An aspartate set between a proline and a glycine is the most distinctive residue of the site considered here, a surface of strands and loops on a DUF2147 domain-containing protein from Acidocella.

Target sequence: MEMQAFTFRRLAIFLPALAAGALLGAPASAQPSPQGWWLDQTGKAGIEIAPCGADLCGKIEWLRAPLDAQGKPKTDIHNSNAALQNRPLCGLPILGRFTPDGPGSWKGGWIYDPENGKTYKSVMHLAADGTLHVRGYVGIPLLGRSETWTRLPAPPTPCAGG

Starting minibinder, 84 residues: DDLSDAEIAARLGSAIAKELPLDAQNNRLRKFLAANPDVGEGDPGAAAVAEAKRQLRIVNPIIFALLDEIERLMKRQKQRQQQQ

Predicted structure:
């Protein structure tokens, strides 16, 4: 029975070897994630991405211009379903169903563009520079368009009066 | 930014030819992982799951770079057609 403190000895031995941060950067829960707040490519919307069960979902949290020309909150006026046109853009779910697709990537999602009222299949990739690459497509990813979203360092003021 | 129309078309065709098989590979790997959600360390099949995750780590950045390049080339092709 070898009840030595080699567990402590092993930890100490590995730590002096470079202090390479590889051991310090290894908490399994520290994987990069698109969870958090993002400024879209146009700078017109702030998006919160958060877990929704096993998936990732997202909603509009902030708008640069939250009011229409009449001073009323902007609504989903370009939606092809007239019954949905009165829903506010503030707080609107605009992406969901994203599931992990290996490190730094998520697939199987959808994204809604309220400027044209269309929903696309979507994939996301978190780039090494910390930007989020979001692609909306029809059929296959080749038939799509990408945006680059920039991480916001703090939650934006919610446009619904927050 | 002196690419000819023929050069833009050739680079576009080359990028698409590279992207399509990588997208198919990603789809196969993703389906495999979705079919094996509970395979953990020490379980049968753990090596195959780890290999699939490793391959996705390699192919996914390449796929996104190719899609980005294709989008840029299509924009240039459209601009040159509008200038004729």
């Amino acid at each position: 029975m070898e009840m030595q403190a080699f567990t402590f000895r092993r930890l100490a031995i590995f730590l002096p070897a470079l202090a390479a941060g590889a051991l310090l950067g290894a908490p399994a829960s520290a994987q990069p994630s698109p969870q958090g707040w993002w400024l879209d490519q146009t700078g017109k919307a702030g998006i919160e991405i958060a877990p929704c069960g096993a998936d990732l979902c997202g909603k509009i949290e902030w708008l640069r211009a939250p009011l229409d020309a009449q001073g009323k909150p902007k609504t989903d006026i370009h939606n092809s379903n007239a019954a949905l046109q009165n829903r506010p853009l503030c707080g609107l779910p605009i992406l969901g169903r994203f599931t992990p697709d290996g490190p730094g990537s998520w697939k199987g999602g959808w994204i809604y563009d309220p400027e044209n009222g269309k929903t696309y299949k979507s994939v996301m990739h978190l780039a090494a520079d910390g930007t989020l690459h979001v692609r909306g497509y029809v059929g296959i990813p080749l038939l799509g368009r990408s945006e680059t979203w920039t991480r916001l360092p703090a939650p934006p003021t919610p446009c619904a009066g927050g | 930014d002196d690419l000819s129309d023929a050069e833009i078309a050739a680079r576009l065709g080359s990028a698409i030819a590279k992207e399509l098989p990588l997208d198919a590979q990603n789809n196969r790997l993703r389906k495999f992982l979705a079919a094996n959600p509970d395979v953990g360390e020490g379980d049968p099949g753990a090596a195959a799951v780890a290999e699939a995750k490793r391959q996705l780590r390699i192919v996914n950045p390449i796929i996104f770079a190719l899609l980005d390049e294709i989008e840029r080339l299509m924009k240039r092709q459209k601009q040159r057609q509008q200038q004729q």

Every structure and every effect of a change is inferred from computation, not measured. Each step alters the reference, the best design so far. Residues belong to the binder unless marked as the target's.

Step 1 makes R30K in helix 1 and F64M in helix 2. The starting design has no reliable placement on the target, so neither old residue has known contacts. With these changes, the binder is predicted to bind less tightly. Its placement is also uncertain, leaving no contacts to explain the decline. The starting design stays the reference.

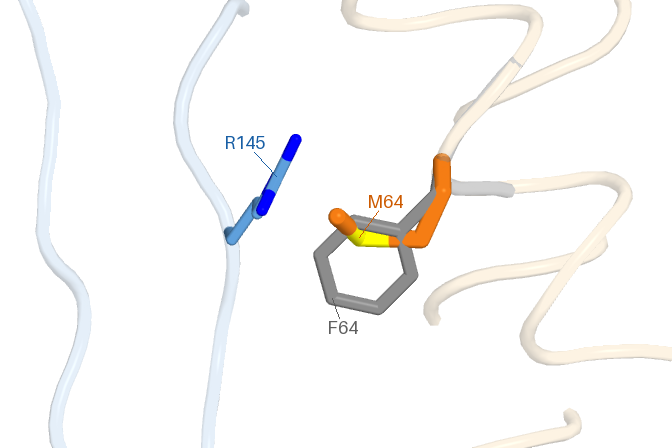
F64M near target R145, with the old binder laid onto the new pose, the old side chain gray, the new one orange and the target's residues blue. The close-ups each come from a single predicted structure, whose polar contacts are dashed; only those that persist from model to model count as bonds in the text.

Step 2 makes L56H and F64L, both in helix 2, where the old contacts are again unknown. Once they are made, the binder is expected to grip more loosely than the reference does. It still docks in no definite way, so the cause is unclear. Both changes are dropped.

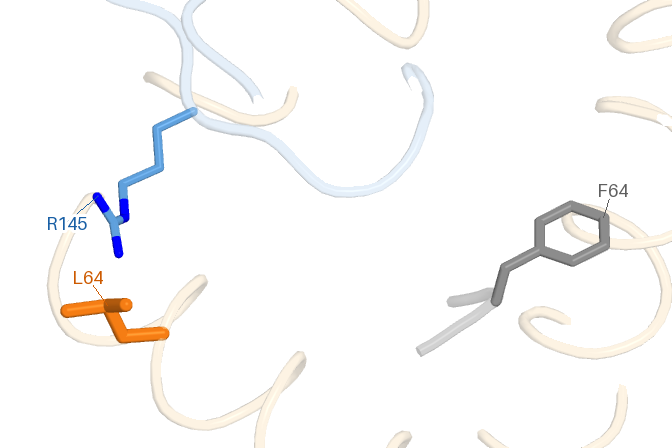
F64L near target R145, with the old binder laid onto the new pose.

Step 3 makes L3D in a loop, E19Y in helix 1 and D68E in helix 2, none with assignable contacts beforehand. In the prediction, the changes seem to help. The binder now settles on the target: Y19 lies against target L142, and E68 hydrogen-bonds to target H133 while resting against it and target S146. D3 makes no lasting contact. An aromatic ring plausibly suits leucine better than a carboxylate does, and glutamate reaches farther than aspartate, though no change is tested alone. All three enter the reference.

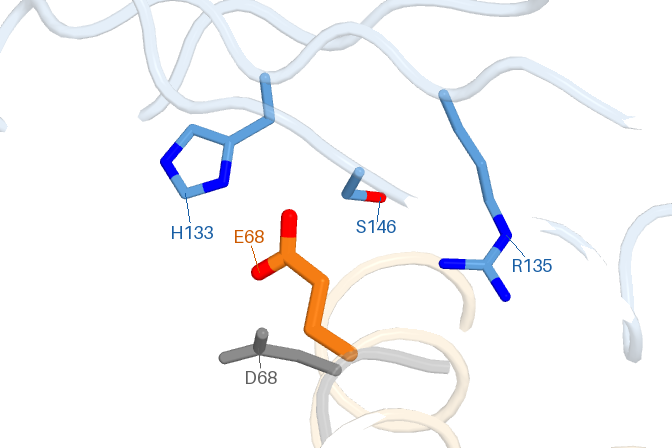
D68E with target H133, R135 and S146.

Step 4 makes R30Y, F64N and I70F. R30 forms a salt bridge with target D101 but also lies against the like-charged target K107. F64 covers target V123, M124 and H125, and I70 meets target L142. Predicted affinity afterward stands far below that of the reference. The docking becomes uncertain. A small polar asparagine may leave the strand surface uncovered, or F70 may crowd the target loop, but the three effects cannot be separated. None is kept.

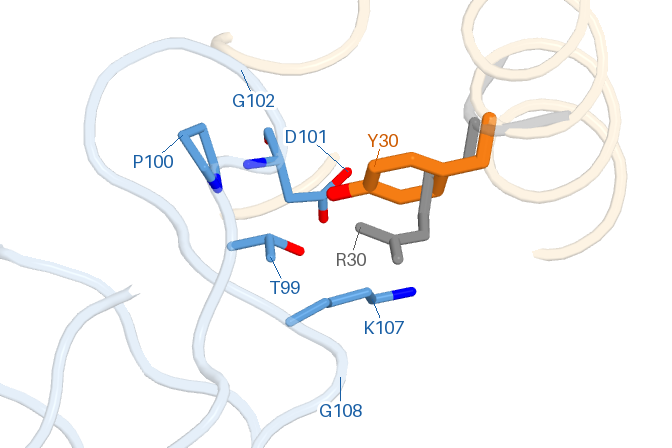
R30Y laid onto the earlier pose, near target T99, D101 and K107.

Step 5 makes D23P, K53F and N60S. D23 grazes target K107 and K53 grazes target P103, while N60 hydrogen-bonds to the backbone of target D101 and rests on target S105. Computed against the reference, the outcome is strongly negative for binding. No dependable arrangement remains. Proline may distort helix 1, and serine may be too short to reach the target backbone. The reference holds.

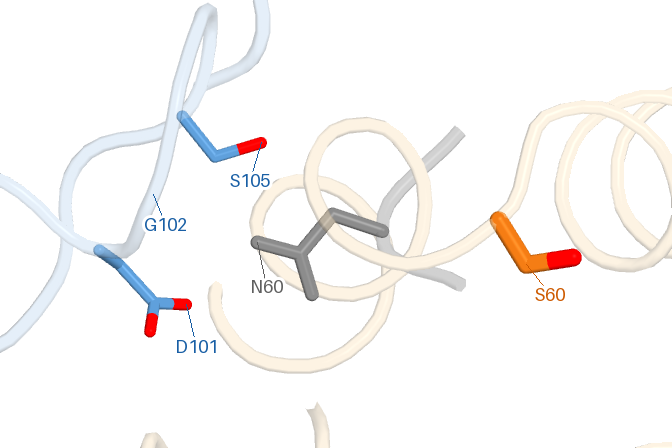
N60S laid onto the earlier pose, near target D101, G102 and S105.

Step 6 makes N60D and E71Q. N60 bonds to the backbone of target D101. E71, in helix 2, forms a salt bridge with target R135, leans on target R145 and hydrogen-bonds to the backbone of target S146. The short version: much worse predicted binding. The interface is no longer defined. Either change could spoil the charge matching, since D60 would bring a carboxylate near target D101 and Q71 cannot form a salt bridge. Both are set aside.

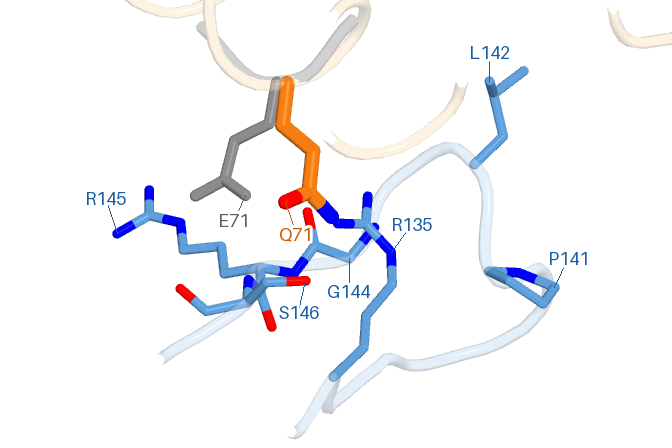
E71Q laid onto the earlier pose, near target R135, R145 and S146.

Step 7 makes R57K, I70T and M74E along helix 2. R57 lies on target P103, I70 lies on target L142, and M74 brushes target L143. With this set, the modelled binder appears to bind far less tightly. It cannot be placed with confidence. Putting polar and charged groups beside the target's loop leucines is a possible cause, although shortening residue 57 may also matter. The reference is unchanged.

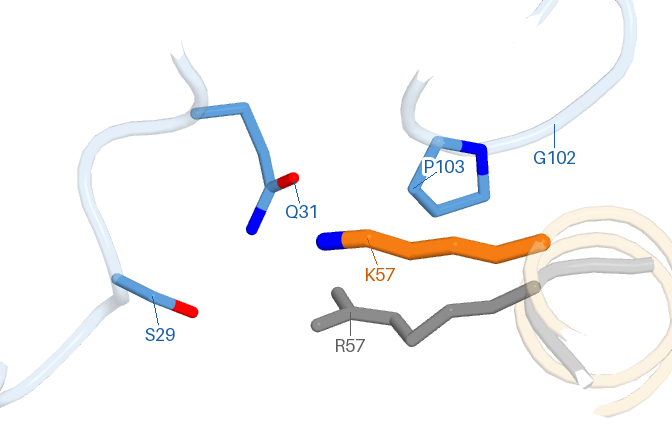
R57K laid onto the earlier pose, near target S29, Q31, G102 and P103.

Step 8 makes N26S and L67E. From helix 1, N26 hydrogen-bonds to target D101 and K107; from helix 2, L67 nestles against target R135, P141 and L142. Once both are made, the predicted grip is much looser than that of the reference. No clear binding mode emerges. Serine may fall short of asparagine's partners, and glutamate may sit badly against proline and leucine despite the nearby arginine. Neither is retained.

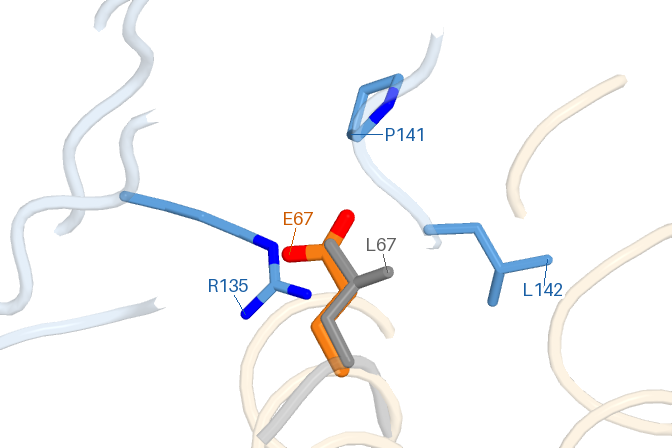
L67E laid onto the earlier pose, near target R135, P141 and L142.

Step 9 makes K18R and R30Y in helix 1. K18 has no persistent target contact, while R30 pairs with target D101 close to the positive charge of target K107. The changes seem to help predicted binding greatly. Y30 hydrogen-bonds to target T99 and lies across target D101 and K107, and N27 gains a hydrogen bond to that lysine. R18 finds no steady partner.

The contacts suggest that relieving charge repulsion and adding hydrogen bonds outweigh the lost salt bridge, though a contribution from K18R is not excluded. R30Y also appears in step 4, so the loss there probably arises from its companions. K18R and R30Y both join the reference.

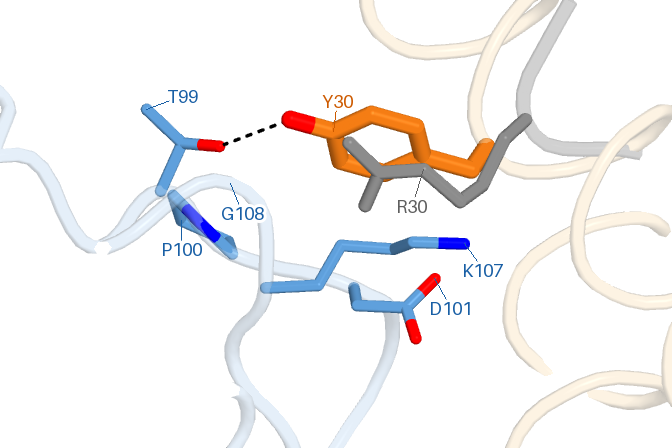
R30Y with target T99, P100, D101, K107 and G108.

Step 10 makes L33I, L56A and F64Y. L33 skims target G102, L56 sits against that glycine, and F64 covers target V123, M124 and H125. Expected affinity now falls far below that of the reference. The binder loses its defined position. Alanine may leave a gap over the glycine, and the tyrosine hydroxyl may be buried without a partner. The step 9 design remains the reference.

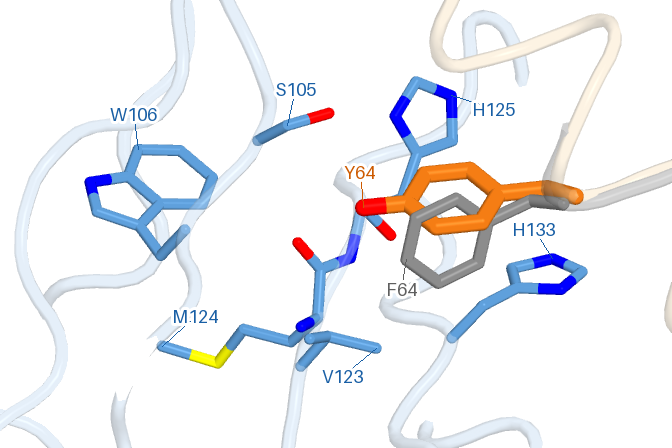
F64Y laid onto the earlier pose, near target V123, M124 and H125.

Step 11 makes Y19L, Y30K and N60G. Y19 touches target L142, Y30 bonds to target T99, and N60 bonds to target S105 and the backbone of target D101. Against the reference, the computed outcome is sharply negative for binding. New contacts cannot be read reliably. Lysine would restore a positive charge beside target K107, while glycine removes side-chain bonding and may loosen helix 2. The set is discarded.

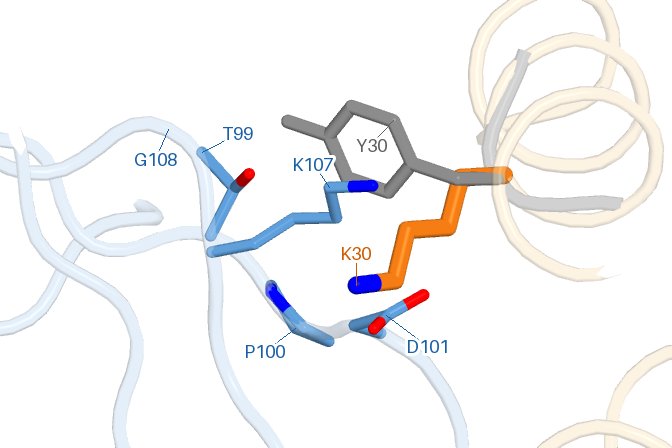
Y30K laid onto the earlier pose, near target T99, D101 and K107.

Step 12 makes N26R, Y30F and L56F. N26 bridges target D101 and K107, Y30 bonds to target T99, and L56 rests on target G102. In short, predicted binding is much worse.

R26 forms a salt bridge with target D101 and bonds to its backbone. F30 lies on target D101 and G102, with no hydroxyl for target T99, and F56 spreads over target G102, P103 and S105. N60 trades its bonds to target D101 and S105 for one to target H125, N27 loses target K107, and L67 gains a backbone hydrogen bond with target R135. The new contacts apparently do not make up for the disrupted polar network, and the reference stands.

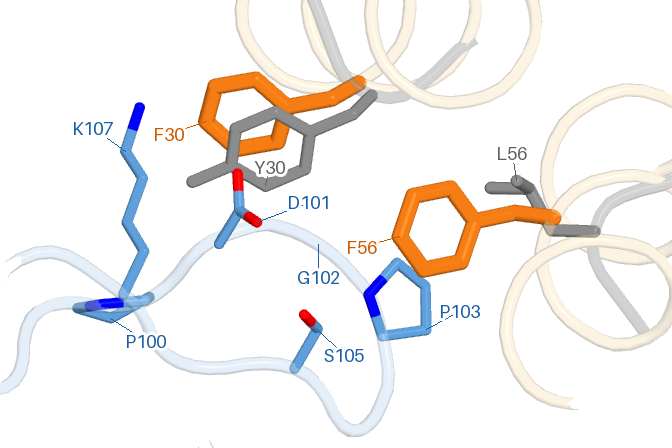
Y30F and L56F near target D101, G102, P103 and S105, with the old binder laid onto the new pose.

Step 13 makes N26S, K53R and N60Q. K53 lies against target P103, and the two asparagines between them bond to target D101, S105 and K107. With these changes, binding is predicted to be far less tight. The placement becomes doubtful. Each change preserves chemical class but alters length, which suggests that reach matters in this region. Nothing carries forward.

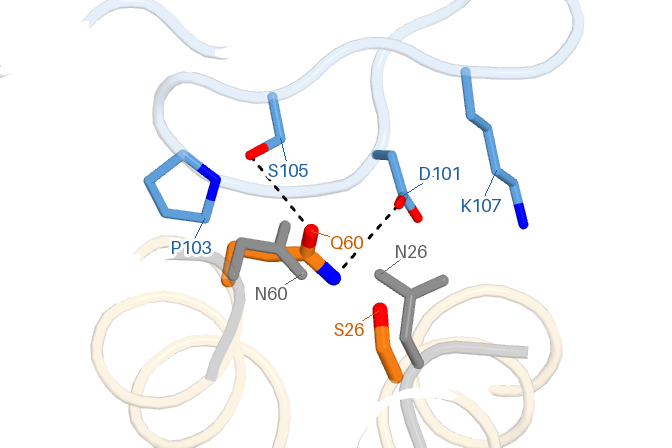
N60Q and N26S with target D101, P103, S105 and K107.

Step 14 makes Y30T and N60S. Y30 spans target T99, D101 and K107, and N60 links target D101 and S105. Once both are shortened, the binder is expected to hold much more loosely than the reference. It finds no convincing seat. Both replacements offer a hydroxyl, but probably too close to their helices to reach the old partners. Both are dropped.

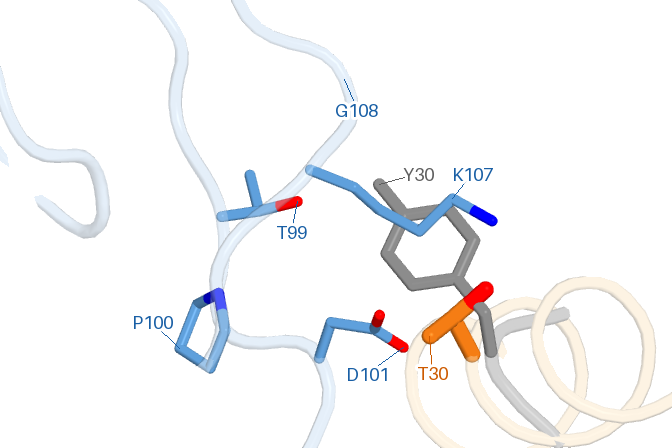
Y30T laid onto the earlier pose, near target T99, D101 and K107.

Step 15 makes L67I, E68D and E71F. L67 contacts target R135, P141 and L142, E68 bonds to target H133, and E71 engages target R135, R145 and S146. The changes seem to hurt badly in the prediction. The docked geometry is unresolved. Phenylalanine cannot replace the salt bridge, aspartate shortens the reach, and isoleucine branches differently, so any of them could contribute. The reference stays.

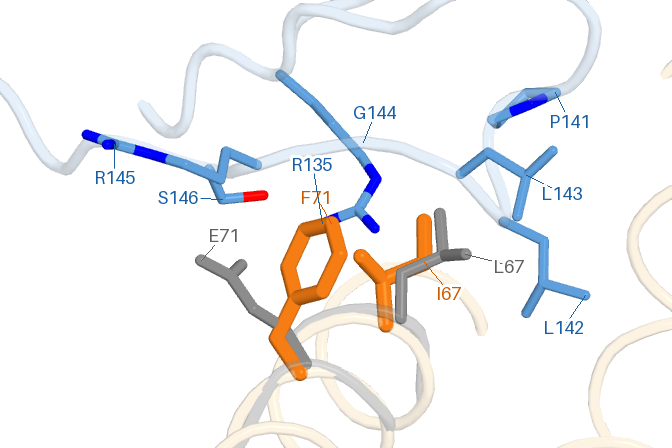
E71F and L67I laid onto the earlier pose, near target R135, P141, L142, R145 and S146.

Step 16 makes Y19L and Y30K. Y19 rests on target L142, and Y30 bonds to target T99 while covering target D101 and K107. Modelled affinity stands far below that of the reference. No trustworthy interface forms. This is step 11 without N60G, so replacing the two tyrosines is enough for a large loss. Repulsion between K30 and target K107 is a reasonable suspect, though reduced packing at position 19 may share the blame. Neither is kept.

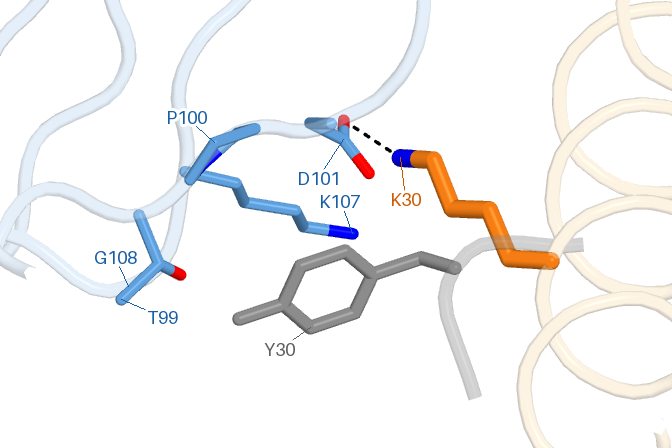
Y30K with target T99, P100, D101, K107 and G108.

Step 17 makes N27E, L33F and E68R. N27 bonds to target K107, L33 just reaches target G102, and E68 bonds to target H133 and touches target S146. The computed result is heavily negative for binding relative to the reference. The binder's position is again uncertain. R68 would put a positive charge near target R135 and F33 adds bulk, perhaps outweighing any attraction between E27 and target K107. All three are set aside.

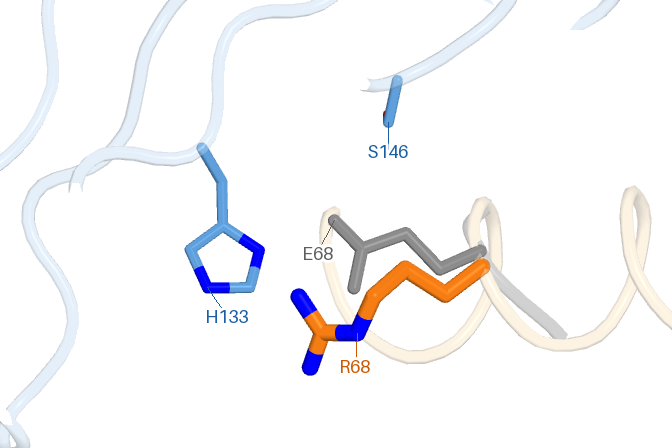
E68R laid onto the earlier pose, near target H133 and S146.

Step 18 makes N27H, F64W and I70V. N27 bonds to target K107, F64 covers target V123, M124 and H125, and I70 meets target L142. The short version: much worse binding is expected.

H27 only grazes target K107, V70 still meets target L142, and W64 keeps the old partners while extending to target H133 and R135. The binder shifts, parting K53 from target P103, P61 from target H125 and E68 from target S146. The larger ring may push helix 2 out of place, although its effect is not isolated. The changes are not adopted.

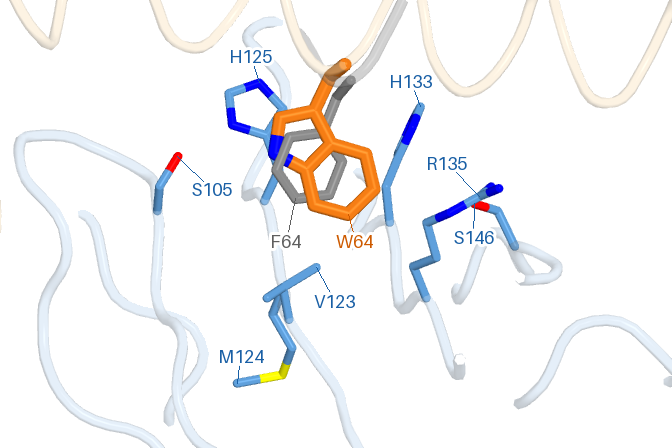
F64W with target V123, M124, H125, H133 and R135.

The best design overall comes from step 9. It carries L3D, K18R, E19Y, R30Y and D68E, and is predicted to bind far better than the start, through a well-defined interface.

Final sequence: DDDSDAEIAARLGSAIARYLPLDAQNNRLYKFLAANPDVGEGDPGAAAVAEAKRQLRIVNPIIFALLEEIERLMKRQKQRQQQQ

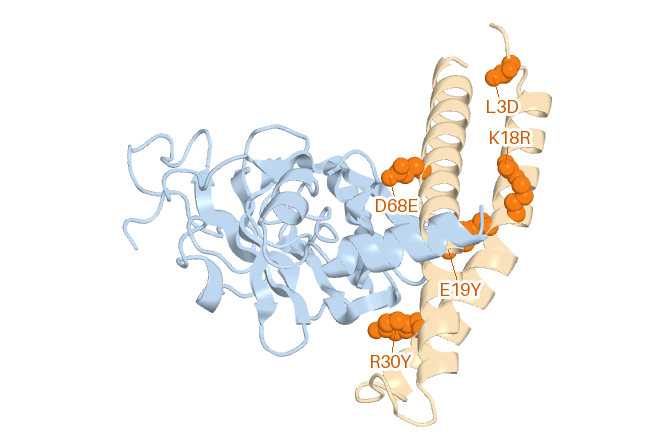
The whole final complex, with the target pale blue, the binder pale orange and side chains that differ from the start as orange spheres.

Around target T99, D101, S105 and K107, the predictions favor neutral hydrogen-bonding side chains of suitable length: tyrosine at binder position 30 and asparagines at 26, 27 and 60. Beside them, L56 covers target G102, and K53 and R57 lie against target P103. Over target V123 to H125 they favor phenylalanine at 64, with P61 alongside. At the loop bearing target L142, they favor nonpolar packing from Y19, L67 and I70. Glutamates at 68 and 71 complete the interface at target H133, R135 and S146.

The predictions disfavor designs with positive charge at 30 or 68, shorter or longer replacements for N26 and N60, polar groups at 67 or 70, no charge at 71, or a smaller, larger or more polar residue at 64. Because the changes all come in groups, these preferences are inferences about individual positions. Together they favor matching the target's shape and neighboring charges over simply adding contacts.